Designing an antibody against a DUF2795 domain-containing protein

The target is a DUF2795 domain-containing protein; DUF stands for "domain of unknown function", and the sequence below may be only one domain of the full protein. The binder is an antibody Fv, a heavy-chain and a light-chain variable domain. Every structure and every outcome here is computed, and no binding has been measured in the laboratory. Residues are numbered sequentially along each chain.

Target sequence: MAKANPVEIQKHLKGMDYPASKQELVQHAQKQGADRKVLSLLEQLPDNEEFENPTDVNKAISEIE

Starting binder: VH: EVQLLESGGGLVQPGGSLRLSCAASGFTISDYSMSWVRQAPGKGLEWVSAILLYRGRTYYADSVKGRFTISRDNSKNTLYLQMNSLRDEDTAVYYCAKTYGVDYDDYSIDWGQGTLVTVSS VL: DIQMTQSPSSLSASVGDRVTITCQASQDILDYLNWYQQRPGKAPKLLIFEADKLKTGVPSRFSGSGSGTDFTFTISSLQPEDIATYYCQQIFSYPWTFGQGTKLEIK

Predicted structure:
């Protein structure tokens, strides 16, 4: 299965305030109607990390195998 | 229709306190992140503080950190800015701003009309 | 903090002219850039969001372009009611920061 790319993920994170936690990203994406693929990728982000900006989220997503 | 109405501005001496209010209508304040932005007379815009949609987290500009407190009362659909230890440089028109929530159709930061705070000795 | 440098600080133009205002971010902010109009004595009004998207109800003579660090705001044909100060703003992360403003006057 092809991975969702950062552009697809960022569509569901528009309106997100940064810095943001993983839990806030997931909650926001759920409310934006993200499908299981997008949510699964966001759930794989580090739990203890605050993401300072959208670029840090994109970097973290790109590191998921 | 989104409307934001600021109040509570006025004249205060340095070291004094004021509480600003922003009454919101046309939306539920707890569904959005909210900000205060100020503008000193004849100057540009300066972001002051935000209370975020998620968990009510708060952020402050360094210039006001420790002196100002943002809060909201969801039952009154009202945002507040408690301003303590006021200084001459805090003189400004204070705007309340709504950012968008999770229902983003276009990005909207809606602004109130502002309330003037004058800090003078 | 992300600094926003706006150019020019003031501008005088005739009705019908094309007006261009630029904004430079001190770091890459993707497309997280807004443009505002503030008429004298009024609150700021959002015109452009996501660098190049026109807010609903804003006249089509207004436009934005750019991404990363360099952004441009354009009025294709200046109208008398466009007398205002214009600001760019980054919303990439808190603290939000604004450009210094461009005061636009009509000759």

The site combines a loop, Lys14 to Ser21, with helix residues that include Glu24, Gln27, His28, Lys31 and Gln32. Gln10, Pro54, Thr55 and the loop residues Glu50, Glu52 and Asn53 complete it. It is a mixed surface: acids at Asp17, Glu24 and Glu50, bases at Lys14 and Lys31, and less polar patches around Gly15, Met16 and Pro19.

In the starting model, heavy-chain Tyr54 packs on Met16, Glu24, Gln27 and His28 and hydrogen-bonds to His28. Heavy-chain Arg55 and Arg57 form salt bridges with Glu24 and Glu50. On the light chain, Asp31 pairs with Lys14, and Tyr94 packs on and hydrogen-bonds to Asp17. Each trial below edits the best design so far, called the baseline.

1. Trial 1 makes the edit D31S in light-chain CDR-L1. It has essentially no effect on predicted binding, and the baseline stays as it is. Asp31 forms a salt bridge with target Lys14; Ser31 has no steady contact with the target. In the new model, however, light-chain Glu50, which already packs on Lys14, forms a salt bridge with it. A likely reason for the even result is that one acid takes over the charge pairing from the other.

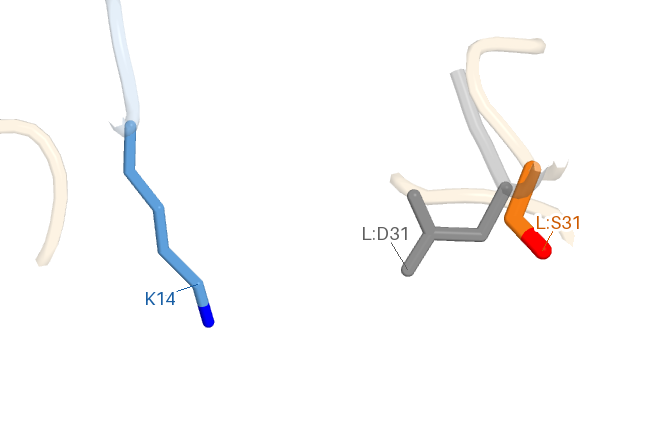
Close-up of light-chain D31S with target Lys14; the old side chain is gray, the new one orange and the target blue. Only one of the repeated predictions is pictured each time, with dashes for its possible hydrogen bonds; some don't hold up in repeat predictions, and the text doesn't count them.

2. Trial 2 makes the edit S93W in light-chain CDR-L3. Predicted binding to the target under S93W is severely impaired, and the edit is dropped. Ser93 is a small side chain resting against target Tyr18. With Trp93 the modelling does not settle on a dependable placement, so its new contacts cannot be read. The size of tryptophan is a plausible cause, since it needs far more room than serine.

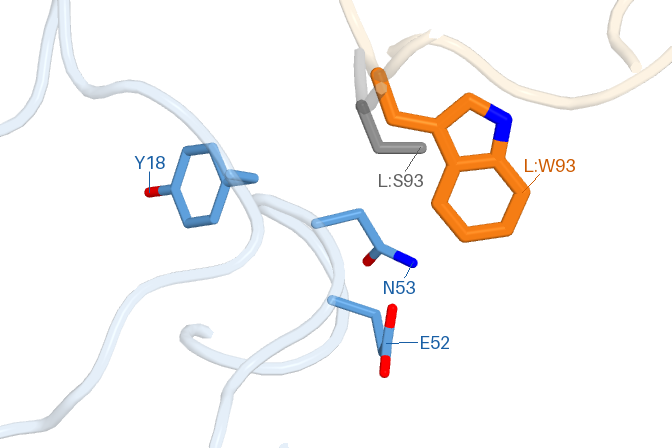
Close-up of light-chain S93W with target Tyr18, Glu52 and Asn53.

3. Trial 3 makes the edit Y100L in heavy-chain CDR-H3. It renders the binder stickier toward the target, by prediction, and Leu100 joins the baseline. Tyr100 packs on target Gly15 alone, while Leu100 packs on both Gly15 and Asp17. The smaller, aliphatic side chain probably suits this tight stretch of loop better than a bulky aromatic ring.

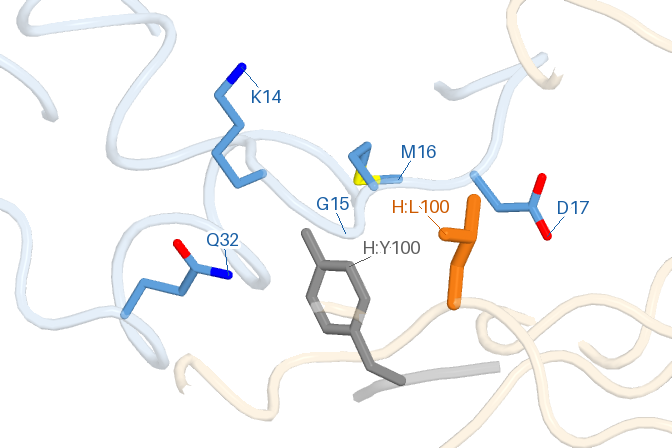
Close-up of heavy-chain Y100L with target Lys14, Gly15, Met16, Asp17 and Gln32.

4. Trial 4 returns to the same position with the edit L100W. It weakens predicted binding, and Leu100 is kept. Trp100 still packs on target Gly15 and hydrogen-bonds to its backbone and to Asp17, while light-chain Ser93 regains its packing on Tyr18. On paper that is a richer set of contacts, yet the design ranks lower. Bulk may again be the cost, and the trial shows that counting hydrogen bonds is a poor substitute for judging fit.

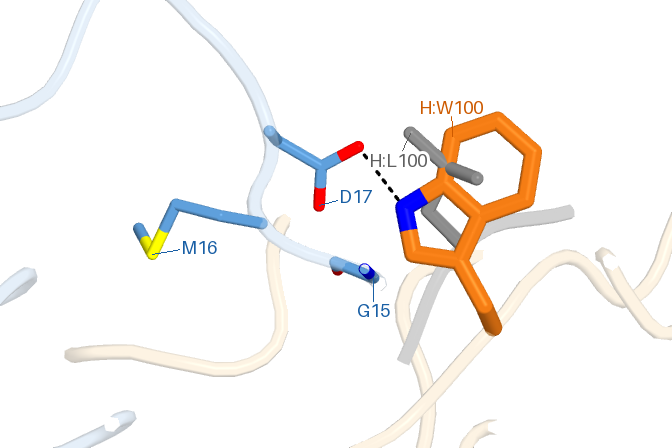
Close-up of heavy-chain L100W with target Gly15, Met16 and Asp17.

5. Trial 5 makes the edit L100M. Predicted binding to the target under L100M is preserved, with no clear difference from the baseline, which stays unchanged. Met100 packs on target Gly15 and Asp17, just as Leu100 does. Both side chains are flexible, nonpolar and similar in size, which probably explains why they are interchangeable here.

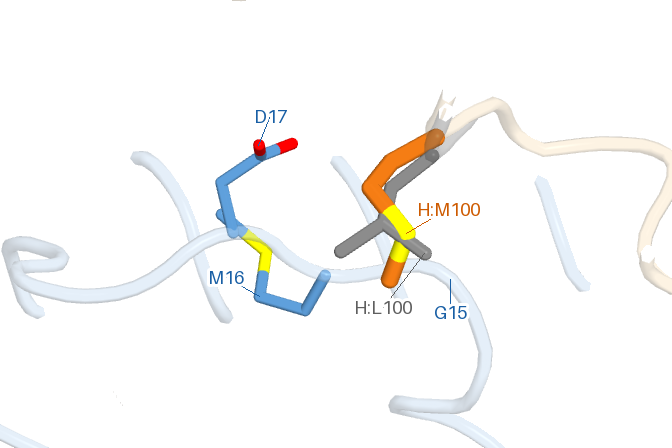
Close-up of heavy-chain L100M with target Gly15, Met16 and Asp17.

6. Trial 6 combines three edits: heavy-chain Y54F and Y104R, and light-chain L30I. Together they render the binder far less sticky toward the target, by prediction, and none is kept. In the baseline, Tyr54 packs across Met16, Glu24, Gln27 and His28 and hydrogen-bonds to His28, whereas Tyr104 and light-chain Leu30 make only marginal contact. Y54F removes the hydroxyl group, and so could cost the hydrogen bond. Still, the new model has no reliable placement, and the trial cannot say which edit does the damage.

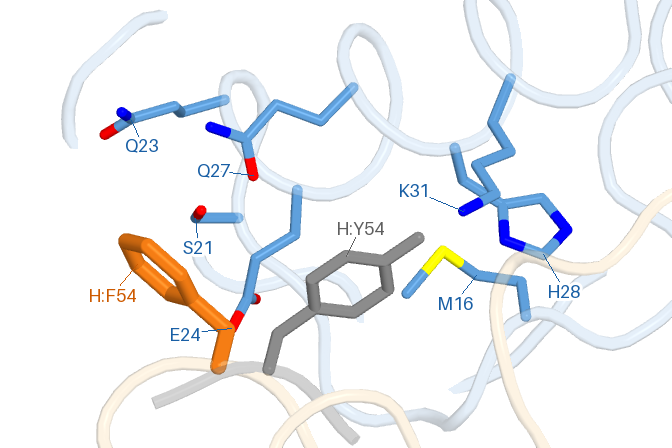
Close-up of heavy-chain Y54F with target Met16, Ser21, Gln23, Glu24, Gln27, His28 and Lys31.

7. Trial 7 makes the edit L52K in heavy-chain CDR-H2. It greatly weakens predicted binding, and Leu52 stays. Leu52 packs on target Asp17. A lysine might be expected to pair with that acid, but no trustworthy placement emerges for Lys52. One likely reason is that a charged side chain is costly to bury where a nonpolar one sits.

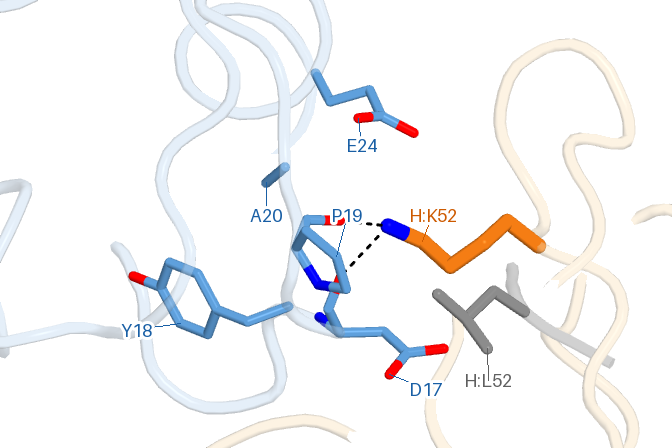
Close-up of heavy-chain L52K with target Asp17, Tyr18, Pro19, Ala20 and Glu24.

8. Trial 8 combines three heavy-chain edits: Y54L, L100F and Y107I. Predicted binding to the target under this set is severely impaired, and the baseline is unchanged. Tyr54 carries broad packing and a hydrogen bond to His28, Leu100 packs on Gly15 and Asp17, and Tyr107 has no steady target contact. The model of the triple edit is too uncertain to show what replaces them. Leucine cannot supply the hydrogen bond of Tyr54, but this trial alone cannot assign the blame.

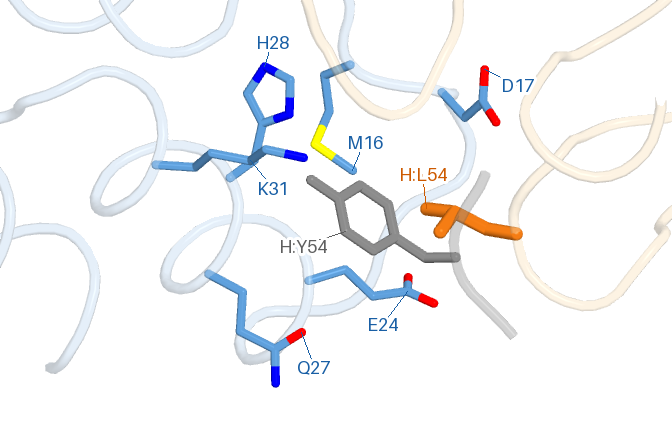
Close-up of heavy-chain Y54L with target Met16, Asp17, Glu24, Gln27, His28 and Lys31.

9. Trial 9 makes the edit Y94F in light-chain CDR-L3. It renders the binder much less sticky toward the target, by prediction, and Tyr94 remains. Phe94 still packs on target Asp17 and keeps the backbone-to-backbone hydrogen bond with Tyr18. What disappears is the side-chain hydrogen bond to Asp17. The two residues differ only by a hydroxyl group, so the loss probably reflects an acid left without its polar partner.

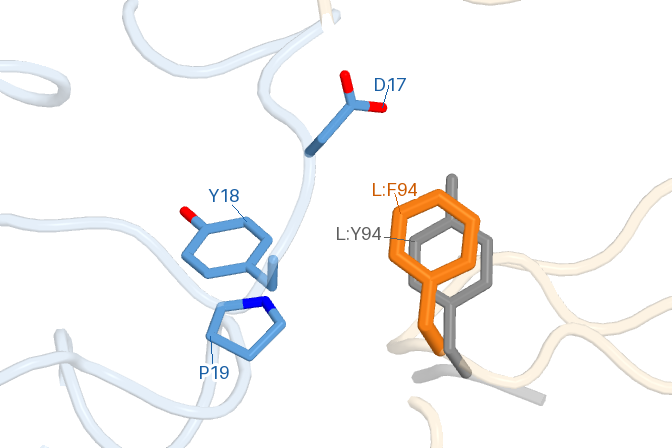
Close-up of light-chain Y94F with target Asp17, Tyr18 and Pro19.

10. Trial 10 makes the edit Y54L by itself. It greatly weakens predicted binding, and the baseline keeps Tyr54. Here the change is isolated: replacing this one tyrosine is enough for a large loss, whatever the other edits of trial 8 contribute. Leu54 has no dependable modelled placement. Leucine lacks both the aromatic ring and the hydroxyl group that tyrosine brings to Met16, Glu24, Gln27 and His28, and that is the likely reason.

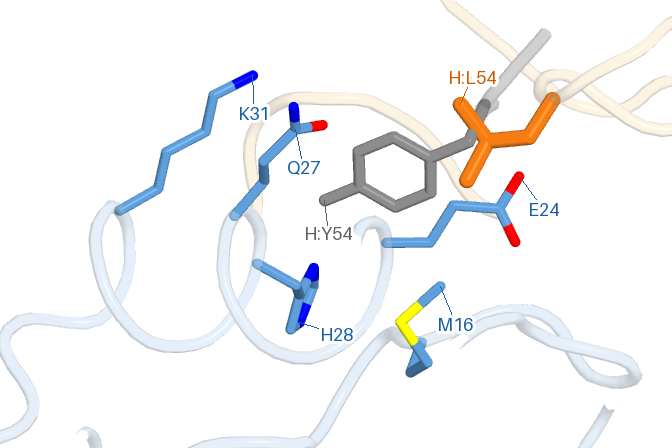
Close-up of heavy-chain Y54L with target Met16, Glu24, Gln27, His28 and Lys31.

11. Trial 11 makes the edit Y107W in heavy-chain CDR-H3. Predicted binding to the target under Y107W is improved, and Trp107 enters the baseline. Neither Tyr107 nor Trp107 has a steady contact with the target. The one recorded gain lies elsewhere, where light-chain Ser93 hydrogen-bonds to the backbone of Glu52. Any benefit must therefore be indirect, and the contacts do not fully explain it.

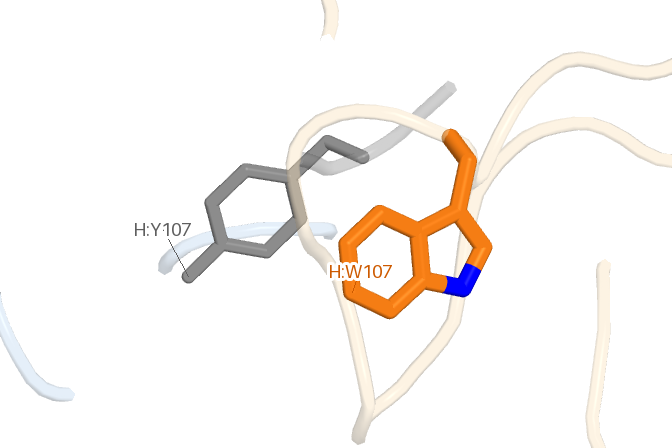
Close-up of heavy-chain Y107W, with the old binder laid onto the new pose and no target residue close enough to be drawn.

12. Trial 12 makes the edit V102S in heavy-chain CDR-H3. It renders the binder far less sticky toward the target, by prediction, and Val102 is retained. Val102 packs on target His28, Lys31 and Gln32, and its backbone hydrogen-bonds to Gln32. Ser102 keeps only a faint touch on Lys31. Heavy-chain Arg55 gains salt bridges with Glu24 and Glu50, but these do not make up the deficit. Serine is smaller and more polar, so lost nonpolar packing is a reasonable explanation.

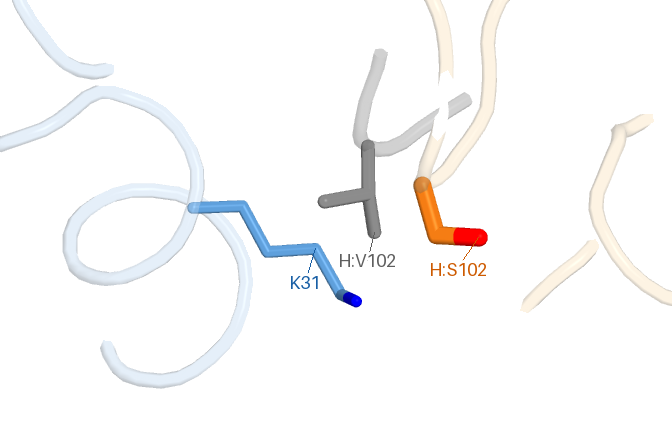
Close-up of heavy-chain V102S with target Lys31, with the old binder laid onto the new pose.

13. Trial 13 makes the edit D103G, next door in the same loop. It weakens predicted binding, and Asp103 stays. Neither residue has a steady contact with the target. Around them the picture is mixed: heavy-chain Arg55 and Arg57 gain polar contacts, while light-chain Ser93 loses its hydrogen bond to Glu52 and Tyr94 its packing on Pro19. Glycine may loosen the loop, but the contacts do not settle the matter.

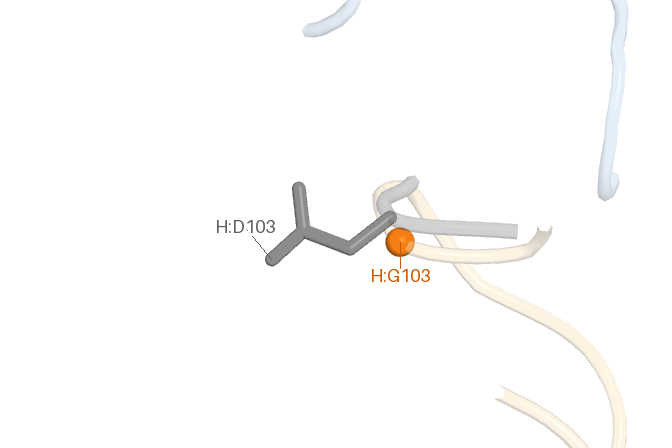
Close-up of heavy-chain D103G, with no target residue close enough to be drawn.

14. Trial 14 combines heavy-chain L53F and W107N with light-chain Y94K. Predicted binding to the target under the three edits is improved, and all three join the baseline. Leu53 barely reaches the target, whereas Phe53 packs on Asp17. Tyr94 hydrogen-bonds to Asp17; Lys94 replaces that with a salt bridge and also hydrogen-bonds to the backbone of Tyr18. Position 107 touches nothing before or after. Opposite charges make Lys94 a sensible partner for Asp17, but the gain belongs to the set, as no edit is tested alone.

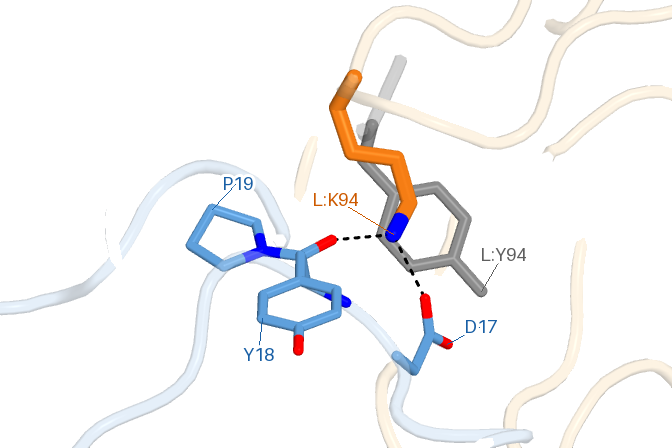
Close-up of light-chain Y94K with target Asp17, Tyr18 and Pro19.

15. Trial 15 makes the edit F53W in heavy-chain CDR-H2. It greatly weakens predicted binding, and Phe53 is kept. Phe53 packs on target Asp17, while Trp53 packs on Gln27 instead. Neighboring Tyr54 then loses its packing on Met16 and Gln27 and its hydrogen bond to the backbone of His28. The larger ring probably intrudes on space that Tyr54 needs.

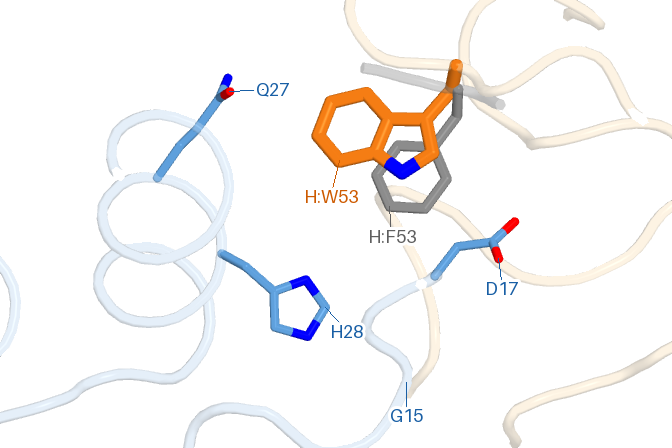
Close-up of heavy-chain F53W with target Gly15, Asp17, Gln27 and His28.

16. Trial 16 combines three heavy-chain edits: R57K, V102S and S108N. Together they render the binder no more or less sticky toward the target, by prediction, and the baseline stands. Arg57 forms salt bridges with Glu24 and Glu50 and hydrogen-bonds to the backbone of Pro19; Lys57 keeps only the salt bridge with Glu50. Ser102 again loses most of Val102's contact, and position 108 has none in either form. Why V102S is tolerated here but costly in trial 12 is not clear from the contacts: the baseline differs, and the accompanying edits may compensate.

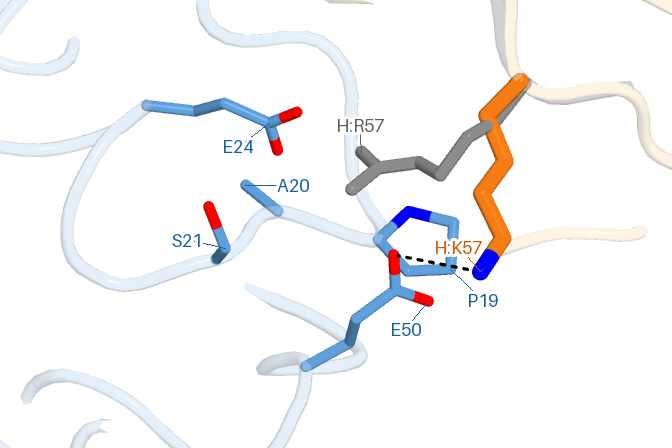
Close-up of heavy-chain R57K with target Pro19, Ala20, Ser21, Glu24 and Glu50.

The best design overall is the one from trial 14. It carries heavy-chain Y100L, L53F and Y107N and light-chain Y94K relative to the start, and its predicted binding is far better than that of the starting design.

Final binder: VH: EVQLLESGGGLVQPGGSLRLSCAASGFTISDYSMSWVRQAPGKGLEWVSAILFYRGRTYYADSVKGRFTISRDNSKNTLYLQMNSLRDEDTAVYYCAKTLGVDYDDNSIDWGQGTLVTVSS VL: DIQMTQSPSSLSASVGDRVTITCQASQDILDYLNWYQQRPGKAPKLLIFEADKLKTGVPSRFSGSGSGTDFTFTISSLQPEDIATYYCQQIFSKPWTFGQGTKLEIK

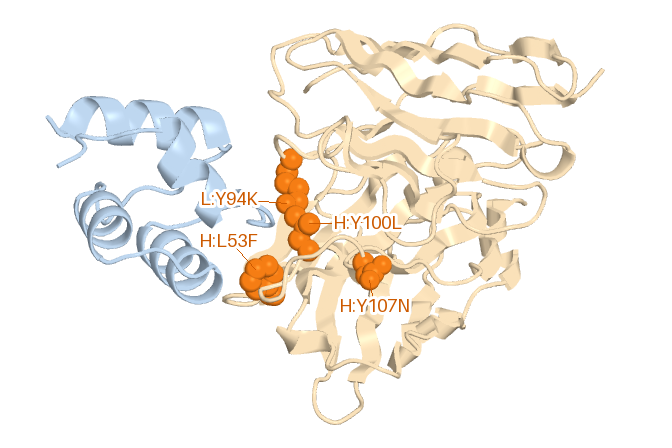
The whole final complex, with the target pale blue, the binder pale orange and the side chains that differ from the start shown as orange spheres.

What does this target want from a binder? The predictions favor a tyrosine at heavy-chain position 54, where it spans Met16, Glu24, Gln27 and His28; leucine alone is very costly there, and phenylalanine fares badly within a set. Beside it, they favor a nonpolar residue at position 52 rather than lysine. At position 53, phenylalanine belongs to the best design, but tryptophan disturbs Tyr54.

Facing Gly15 and Asp17, heavy-chain position 100 favors leucine or methionine over tyrosine or tryptophan. Valine at position 102 looks valuable against Lys31 and Gln32, although the trials disagree on how much serine costs.

Asp17 also calls for a polar or positively charged partner at light-chain position 94: tyrosine serves, phenylalanine does not, and lysine appears in the best design. Lys14 favors a nearby acid, with light-chain Asp31 and Glu50 seemingly able to cover for each other. Glu24 and Glu50 suit the basic residues at heavy-chain positions 55 and 57, though position 55 is never edited and lysine at 57 is tried only in company. Light-chain position 93 favors a small residue.

Heavy-chain positions 103 and 107 shift the predictions without touching the target, so their lessons are the least certain. The main things to avoid are oversized rings in tight spots, a charge in place of nonpolar packing, and the loss of a polar partner for Asp17.